# Side-chain changes in a nanobody against an archaeal thioredoxin family protein

The starting design was a 114-residue nanobody (VHH) that met its target, an archaeal thioredoxin family protein, through all three CDRs and part of its framework. No experimental measurements were used; structures and binding effects alike were computational predictions.

Target: MKNIVDIQAEDFDDEIKSNNPVVVEFWIKSCGNCKKFKPIYETLSEIFGGRLKFTRINMFESVKNLRLAEGLGVEETPTVKLFQKSKEIGEIVGFKRLEAATEEIKKIVKKSN

Starting design: QVQLVETGGGLVQPGGSLRLSCTASGFSVKDYHMTWYRQAPGKQRELVAVIDYITLKTNYTDSVRGRFTISRDNTKNMVYLQMNSLKPEDTAVYYCNVLFDKSWGQGTQVTVSS

Folding the sequences together gives this model.
């Protein structure tokens, strides 16, 4: 069951306007850490899916996607960024185990309130 | 230690072709996603092309798709940009780089002018 929406650079501005936080994973298909993080990201979407919207952007799907990631300061994959009301509220850079990623999201959401 | 040297730029008429070369030392291009960027006078540097080092899939900004081709030669440790059907708006300094690296070489000037 997939609670994660694949989006493109063209969708990004509309997605991050949301009053509820939106989680965006920047990933590359060939990235080994991204492959390892996939089941973790799916579990996070189940844990937080009632409160946060989970999305992802495949950076190599288009140069527009890659330019968006670059403009946001993405320098490692996977990188997860959280947005609310068009503002970046936090990020998780690189591979994280489920427990660590869960705690980081909680902290980011708590801080933004 | 790590160095990327761009060559092959020059003056060319609209509709012409050039092949840019990027010679890498201090690392192997086979292990990294390689890119070409360009910067026109008074403009921000923009991504032009990328090659995925594992899948070898390539992608391009819309303005060059179908005209430009990124490739690499792992034996020579080089990256190329074949530029066909050149237009005046392609005039820029061209840089190759490893994806996400913030260190830039001298670049190579491409000027497309009648």
């Amino acid at each position: 069951m997939k609670n994660i929406v694949d989006i493109q650079a063209e969708d990004f501005d509309d997605e991050i306007k949301s009053n509820n936080p939106v989680v965006v994973e920047f990933w590359i298909k060939s990235c080994g850490n991204c492959k390892k993080f996939k089941p973790i990201y799916e579990t996070l979407s189940e844990i937080f899916g009632g409160r946060l919207k989970f999305t992802r952007i495949n950076m190599f799907e288009s140069v527009k996607n890659l330019r968006l990631a670059e403009g946001l300061g993405v320098e490692e994959t996977p990188t997860v960024k959280l947005f609310q009301k068009s503002k970046e509220i936090g990020e998780i850079v690189g591979f994280k185990r489920l427990e660590a990623a869960t705690e980081e999201i909680k902290k980011i959401v708590k801080k933004s309130n | 230690q790590v160095q990327l040297v761009e060559t092959g730029g020059g003056l060319v008429q609209p509709g012409g072709s050039l092949r840019l070369s990027c010679t890498a030392s201090g690392f192997s291009v086979k292990d990294y996603h390689m890119t070409w960027y360009r910067q026109a006078p008074g403009k921000q540097r923009e991504l032009v092309a990328v090659i995925d080092y594992i899948t070898l899939k390539t992608n391009y900004t819309d303005s060059v798709r179908g005209r430009f081709t990124i490739s690499r030669d792992n034996t020579k440790n080089m990256v190329y940009l074949q530029m066909n059907s050149l237009k005046p708006e392609d005039t820029a300094v061209y840089y190759c780089n490893v994806l996400f690296d913030k260190s830039w070489g001298q670049g190579t000037q491409v000027t497309v002018s009648s």

Residues are numbered sequentially along each chain, not by an antibody scheme. The binder's His33, Val50, Asp52 and Leu99 surrounded the target's loop residue Phe60, while Phe100 lay against the target's Met59, Val74 and Glu75. In the framework, Leu47 and Tyr37 met the target's helical Val63, Leu66 and Glu70. The binder's Glu46, Asp62 and Lys102 formed salt bridges with the target's Arg67, Lys64 and Glu75, respectively.

Each mutant was made from and compared with the working design, the best up to that point, which was initially the starting design.

## K30S/Y53F

The binder's Lys30 (CDR1) and Tyr53 (CDR2) had no consistent contact with the target. With K30S/Y53F applied, predicted binding was reduced, and the pair was dropped. The mutant could not be placed reliably. The contacts did not explain the loss, and neither change could be blamed individually.

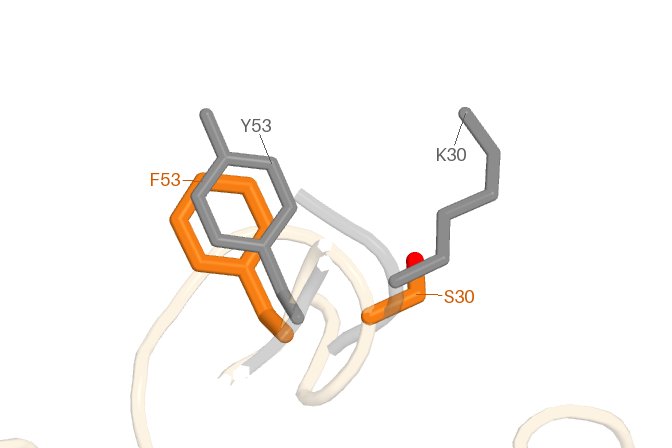
K30S/Y53F, with old side chains gray and new ones orange; target residues, blue in close-ups, are too distant to appear here. Dashes in these pictures mark polar contacts in a single prediction; some don't hold up in repeat predictions, and the text doesn't count them.

## F100L

Phe100, in the binder's CDR3, covered the target's Met59, Val74 and Glu75. F100L, when placed in the working design, shifted predicted binding sharply for the worse and was rejected. No dependable binding mode emerged. Leucine is hydrophobic too, but probably lacked the broad face of an aromatic ring.

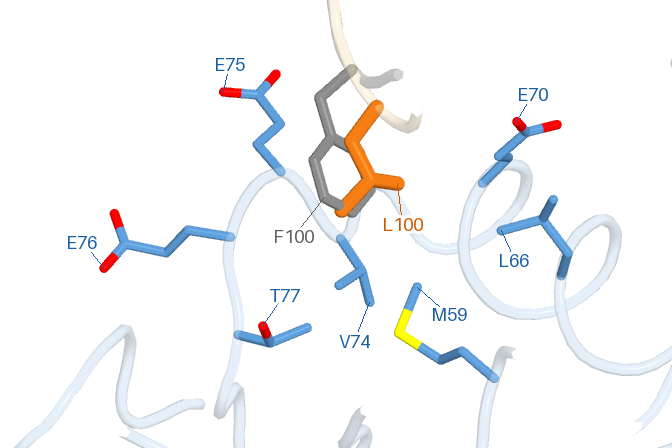
F100L beside the target's Met59, Val74 and Glu75.

## H33Y

The binder's His33, in CDR1, rested against the target's Phe60. With H33Y engineered in, the target was expected to find the binder a much looser partner, so histidine stayed. The mutant's position was uncertain. Tyrosine's larger ring may not have fitted the space beside Phe60.

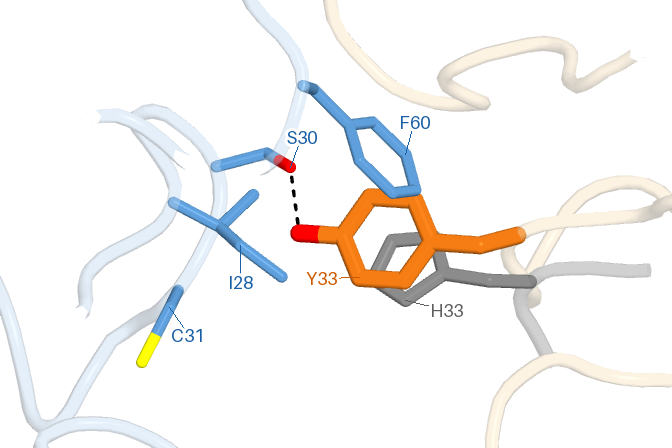
H33Y beside the target's Ile28, Ser30 and Phe60.

## N59G

Asn59, in the binder's CDR2, hydrogen-bonded to the backbone of the target's Phe60 and Glu61 and touched Ser62. With N59G, the modelled hold on the target loosened greatly, and the change was discarded. The complex could not be modelled with confidence. Glycine presumably left this loop without a side chain to lean on, and may have made CDR2 more flexible.

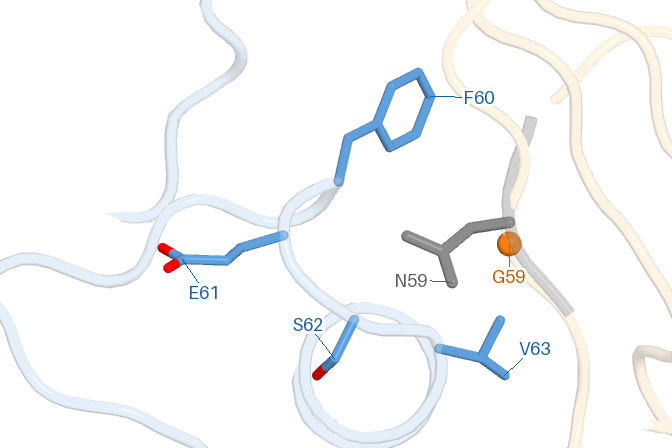
N59G beside the target's Phe60, Glu61, Ser62 and Val63.

## L99I/F100P

In the binder's CDR3, Leu99 touched the target's Phe60 and Leu66, and Phe100 touched Met59, Val74 and Glu75. Between L99I/F100P and the working design, the predicted advantage lay heavily with the working design, which was kept. The mutant had no reliable placement. Proline removes the aromatic ring and constrains the backbone, which could have sufficed, but the effect of Ile99 was not separable.

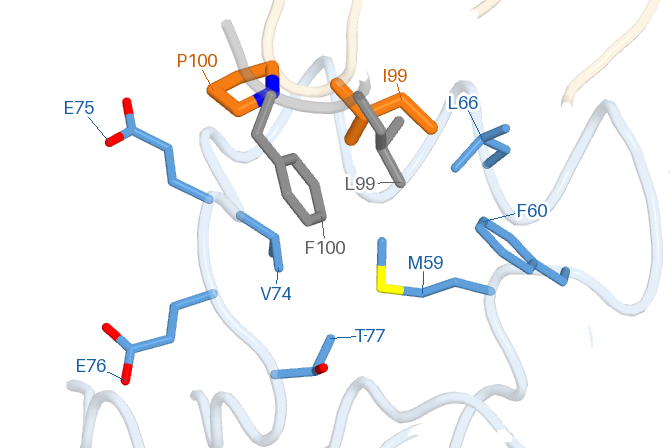
L99I/F100P beside the target's Met59, Phe60, Leu66, Val74 and Glu75.

## D52K

The binder's Asp52, in CDR2, hydrogen-bonded to the target's Ser30 and lay against Phe60. D52K severely weakened computed binding and was not retained. No credible arrangement of the complex was found. Lysine is longer, oppositely charged and unable to accept a hydrogen bond, so it probably could not replace the compact carboxylate.

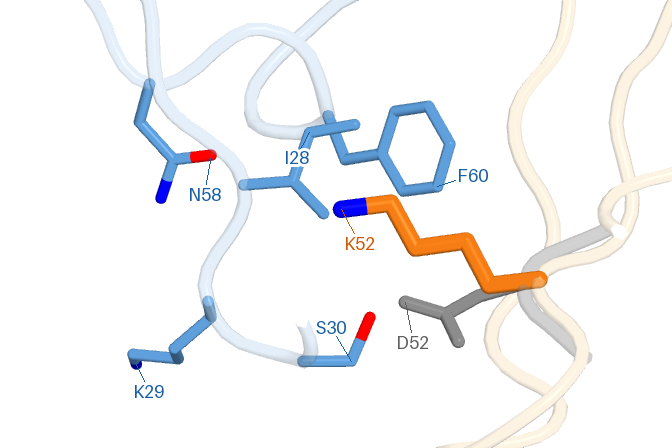
D52K, laid onto the earlier design's pose, near the target's Lys29, Ser30 and Phe60.

## F100R

This mutant put arginine in place of the binder's Phe100, which lay across the target's Met59, Val74 and Glu75. With F100R applied, predicted binding was greatly reduced, and phenylalanine remained. The binder's orientation was unresolved. Although arginine could in principle pair with the nearby glutamates, charge apparently did not compensate for the lost ring.

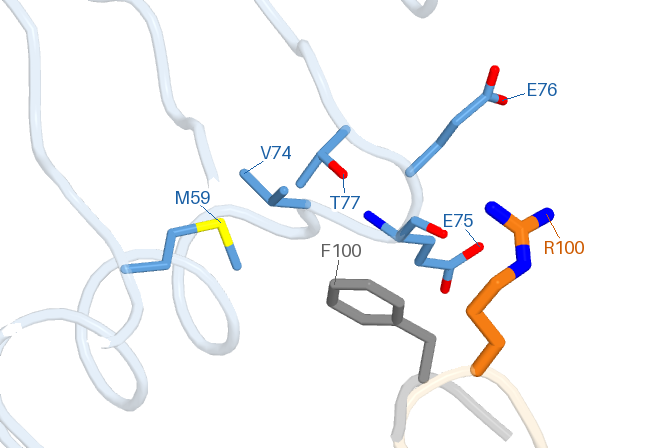
F100R, laid onto the earlier design's pose, near the target's Met59, Val74, Glu75 and Glu76.

## H33S

Serine replaced the binder's His33, a neighbor of the target's Phe60. In the working design, H33S shifted modelled binding strongly downward and was set aside. No trustworthy complex resulted. With both a smaller and a larger residue faring badly, the site seemed to need histidine's particular size or polarity.

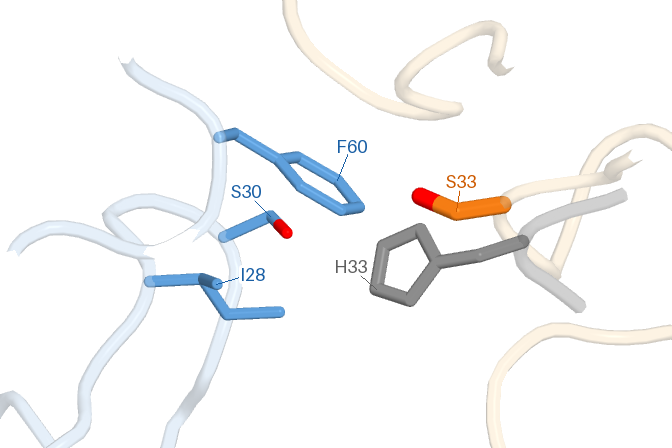
H33S beside the target's Ile28, Ser30 and Phe60.

## V50W

Val50, in the binder's CDR2, touched the target's Phe60 and Leu66. With V50W built in, the binder was predicted to be a far looser partner, and valine was kept. The mutant could not be positioned with confidence. A rigid, bulky indole probably overfilled this part of the interface.

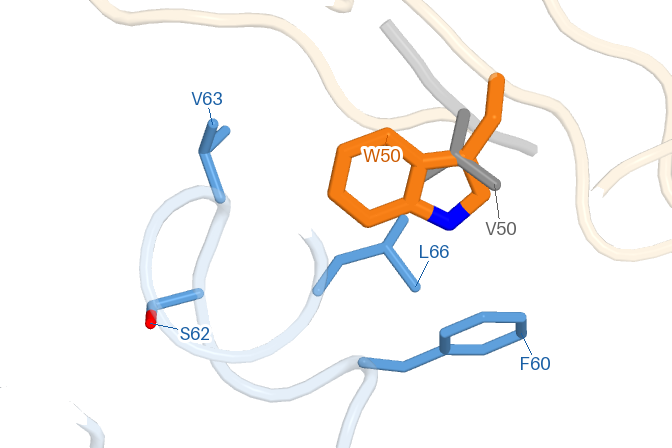
V50W beside the target's Phe60, Val63 and Leu66.

## N59I

Isoleucine replaced the binder's Asn59, which touched the target's Ser62 and hydrogen-bonded to the backbone of Phe60 and Glu61. With N59I, the predicted hold on the target tightened, and this mutant became the working design.

Ile59 gave up those hydrogen bonds but nestled against the target's Phe60, Ser62 and Val63. Elsewhere, the binder's Lys57 gained a hydrogen bond to the Phe60 backbone, and its Thr61 met Val63. Taken with the glycine result, this suggested that filling the space mattered more than asparagine's polarity, especially with Lys57 supplying a backbone bond.

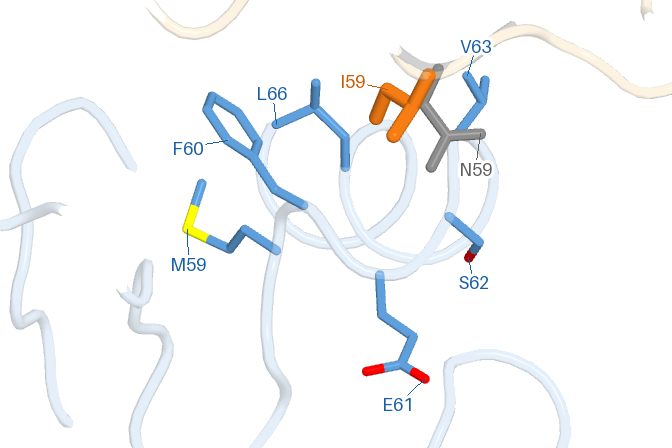
N59I beside the target's Phe60, Glu61, Ser62 and Val63.

## D52E

The binder's Asp52 still bonded to the target's Ser30 and touched Phe60. Between D52E and the working design, the computed advantage went to the working design, so aspartate stayed. Glu52 made the same contacts, which therefore did not explain the decline. Its extra methylene may have added strain or flexibility; together with D52K, this pointed to a preference for a short acid.

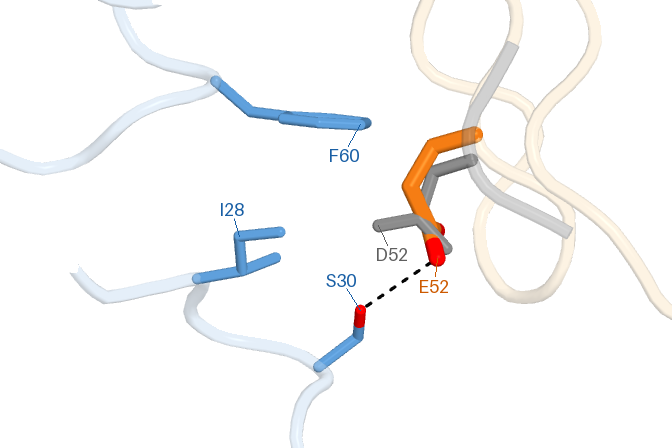
D52E beside the target's Ile28, Ser30 and Phe60.

## V50M

In the working design, the binder's Val50 touched only the target's Phe60. V50M had essentially no effect on predicted binding and was not carried forward. Met50 kept that contact, while the binder's Phe100 lost touch with the target's Val74. Flexible methionine could probably adapt to a space that tryptophan could not, without adding anything useful.

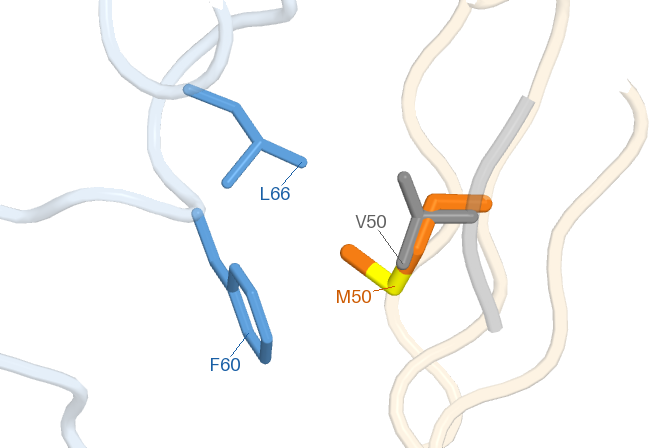
V50M beside the target's Phe60 and Leu66.

## F100R revisited

Arginine was tried again, now alongside Ile59, at the binder's Phe100, which contacted the target's Met59, Val74 and Glu75. With F100R applied, expected binding fell steeply, and the change was rejected. The placement was again unreliable, suggesting that better packing in CDR2 could not offset losing the ring in CDR3.

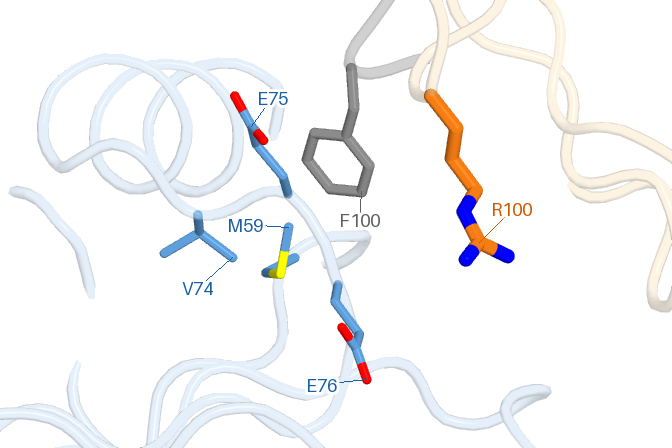
F100R, laid onto the earlier design's pose, near the target's Met59, Val74 and Glu75.

## F100L revisited

Leucine was likewise retested in place of the binder's Phe100, opposite the target's Met59, Val74 and Glu75. Placed in the working design, F100L shifted predicted binding very unfavorably and was dropped. No well-defined complex emerged. On both backgrounds, hydrophobicity alone appeared insufficient.

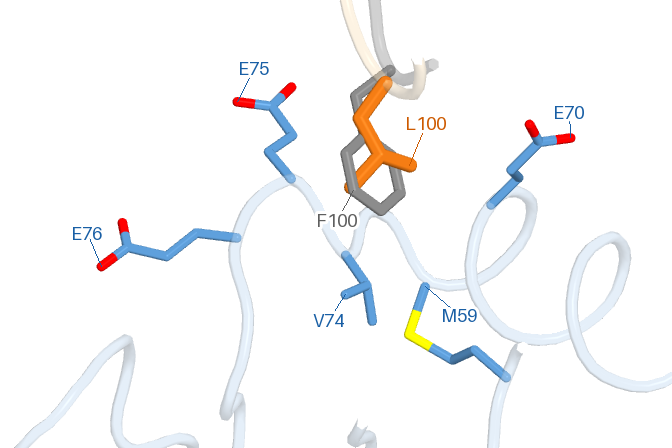
F100L beside the target's Met59, Glu70, Val74 and Glu75.

## H33S revisited

The binder's His33, still against the target's Phe60, was again shortened to serine. With H33S introduced, the target was expected to find the binder a much looser partner, and histidine was retained. The mutant's position remained doubtful. The added contact between Ile59 and Phe60 apparently could not substitute for the histidine ring.

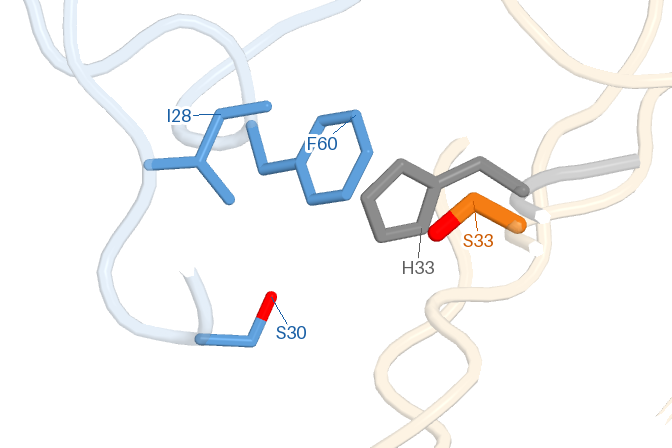
H33S near the target's Ile28, Ser30 and Phe60.

## Y53K/F100W

The binder's Tyr53 made no lasting target contact, whereas its Phe100 touched the target's Met59, Val74 and Glu75. With Y53K/F100W, the modelled hold on the target tightened, and this mutant became the working design.

Lys53 also stayed clear of the target. Trp100 kept Met59 and Glu75, no longer touched Val74, and both lay against and hydrogen-bonded to the target's Glu70. The salt bridge from the binder's Glu46 to the target's Arg67 was lost. Tryptophan offers the aromatic face that leucine, proline and arginine lacked, plus a ring NH donor. It was thus a plausible source of the gain, but neither change was tested alone.

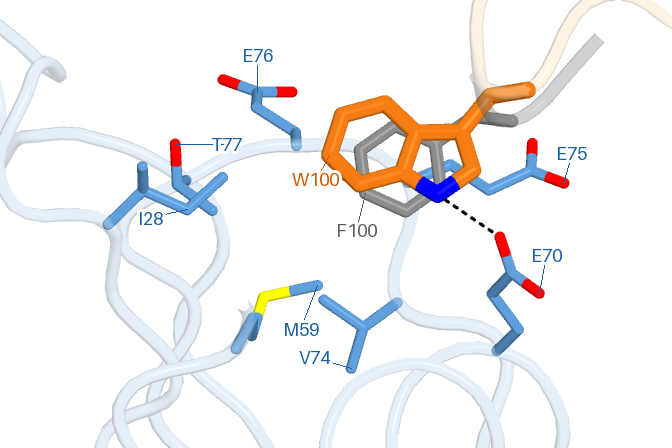
F100W beside the target's Met59, Glu70, Val74 and Glu75.

## K57Y

Lys57, in the binder's CDR2, hydrogen-bonded to the backbone of the target's Phe60 and formed a salt bridge with Glu61. Between K57Y and the working design, the predicted advantage belonged to the working design, and lysine stayed. Tyr57 only grazed Phe60. Losing both polar interactions for so little packing probably accounted for the decline.

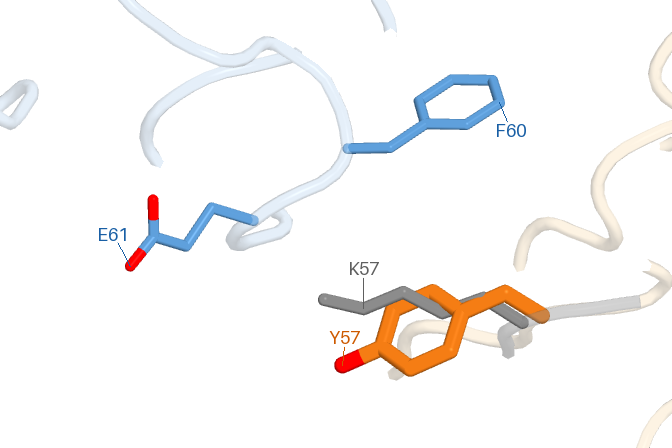
K57Y beside the target's Phe60 and Glu61.

## Overall best design

The best design carried Y53K/N59I/F100W. Its predicted binding was far better than that of the starting design, although confidence in the modelled interface was only moderate.

Final design: QVQLVETGGGLVQPGGSLRLSCTASGFSVKDYHMTWYRQAPGKQRELVAVIDKITLKTIYTDSVRGRFTISRDNTKNMVYLQMNSLKPEDTAVYYCNVLWDKSWGQGTQVTVSS

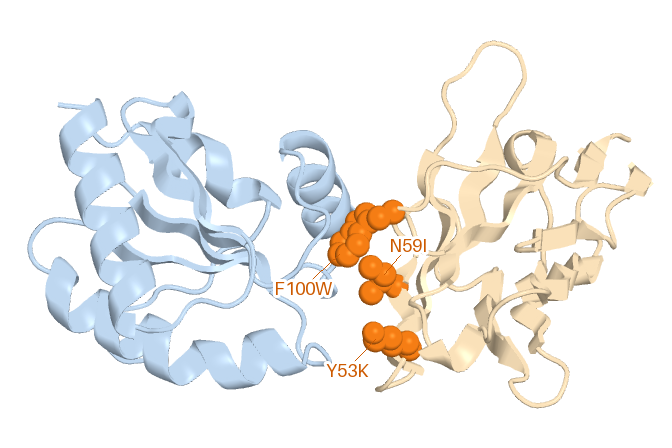
The whole final complex, with the target pale blue, the binder pale orange and side chains that differ from the start as orange spheres.

## What the target wants from a binder

The predictions favored a close-fitting collar around the target's Phe60: histidine at binder position 33, a modest hydrophobic residue at 50 (valine or methionine), a short acid at 52 that also bonded to the target's Ser30, and isoleucine at 59. Lysine at 57 suited the target's Phe60 backbone and Glu61. At 100, the predictions favored a large aromatic against the target's Met59 and Glu75, with tryptophan also reaching Glu70.

The binder's Leu47, Ile54, Leu99 and Lys102 completed the interface, though none was tested alone, and the role of Lys53 remained unresolved. The predictions argued against tyrosine or serine at 33, tryptophan at 50, a longer or positive residue at 52, tyrosine at 57, glycine at 59, and giving up the aromatic ring at 100.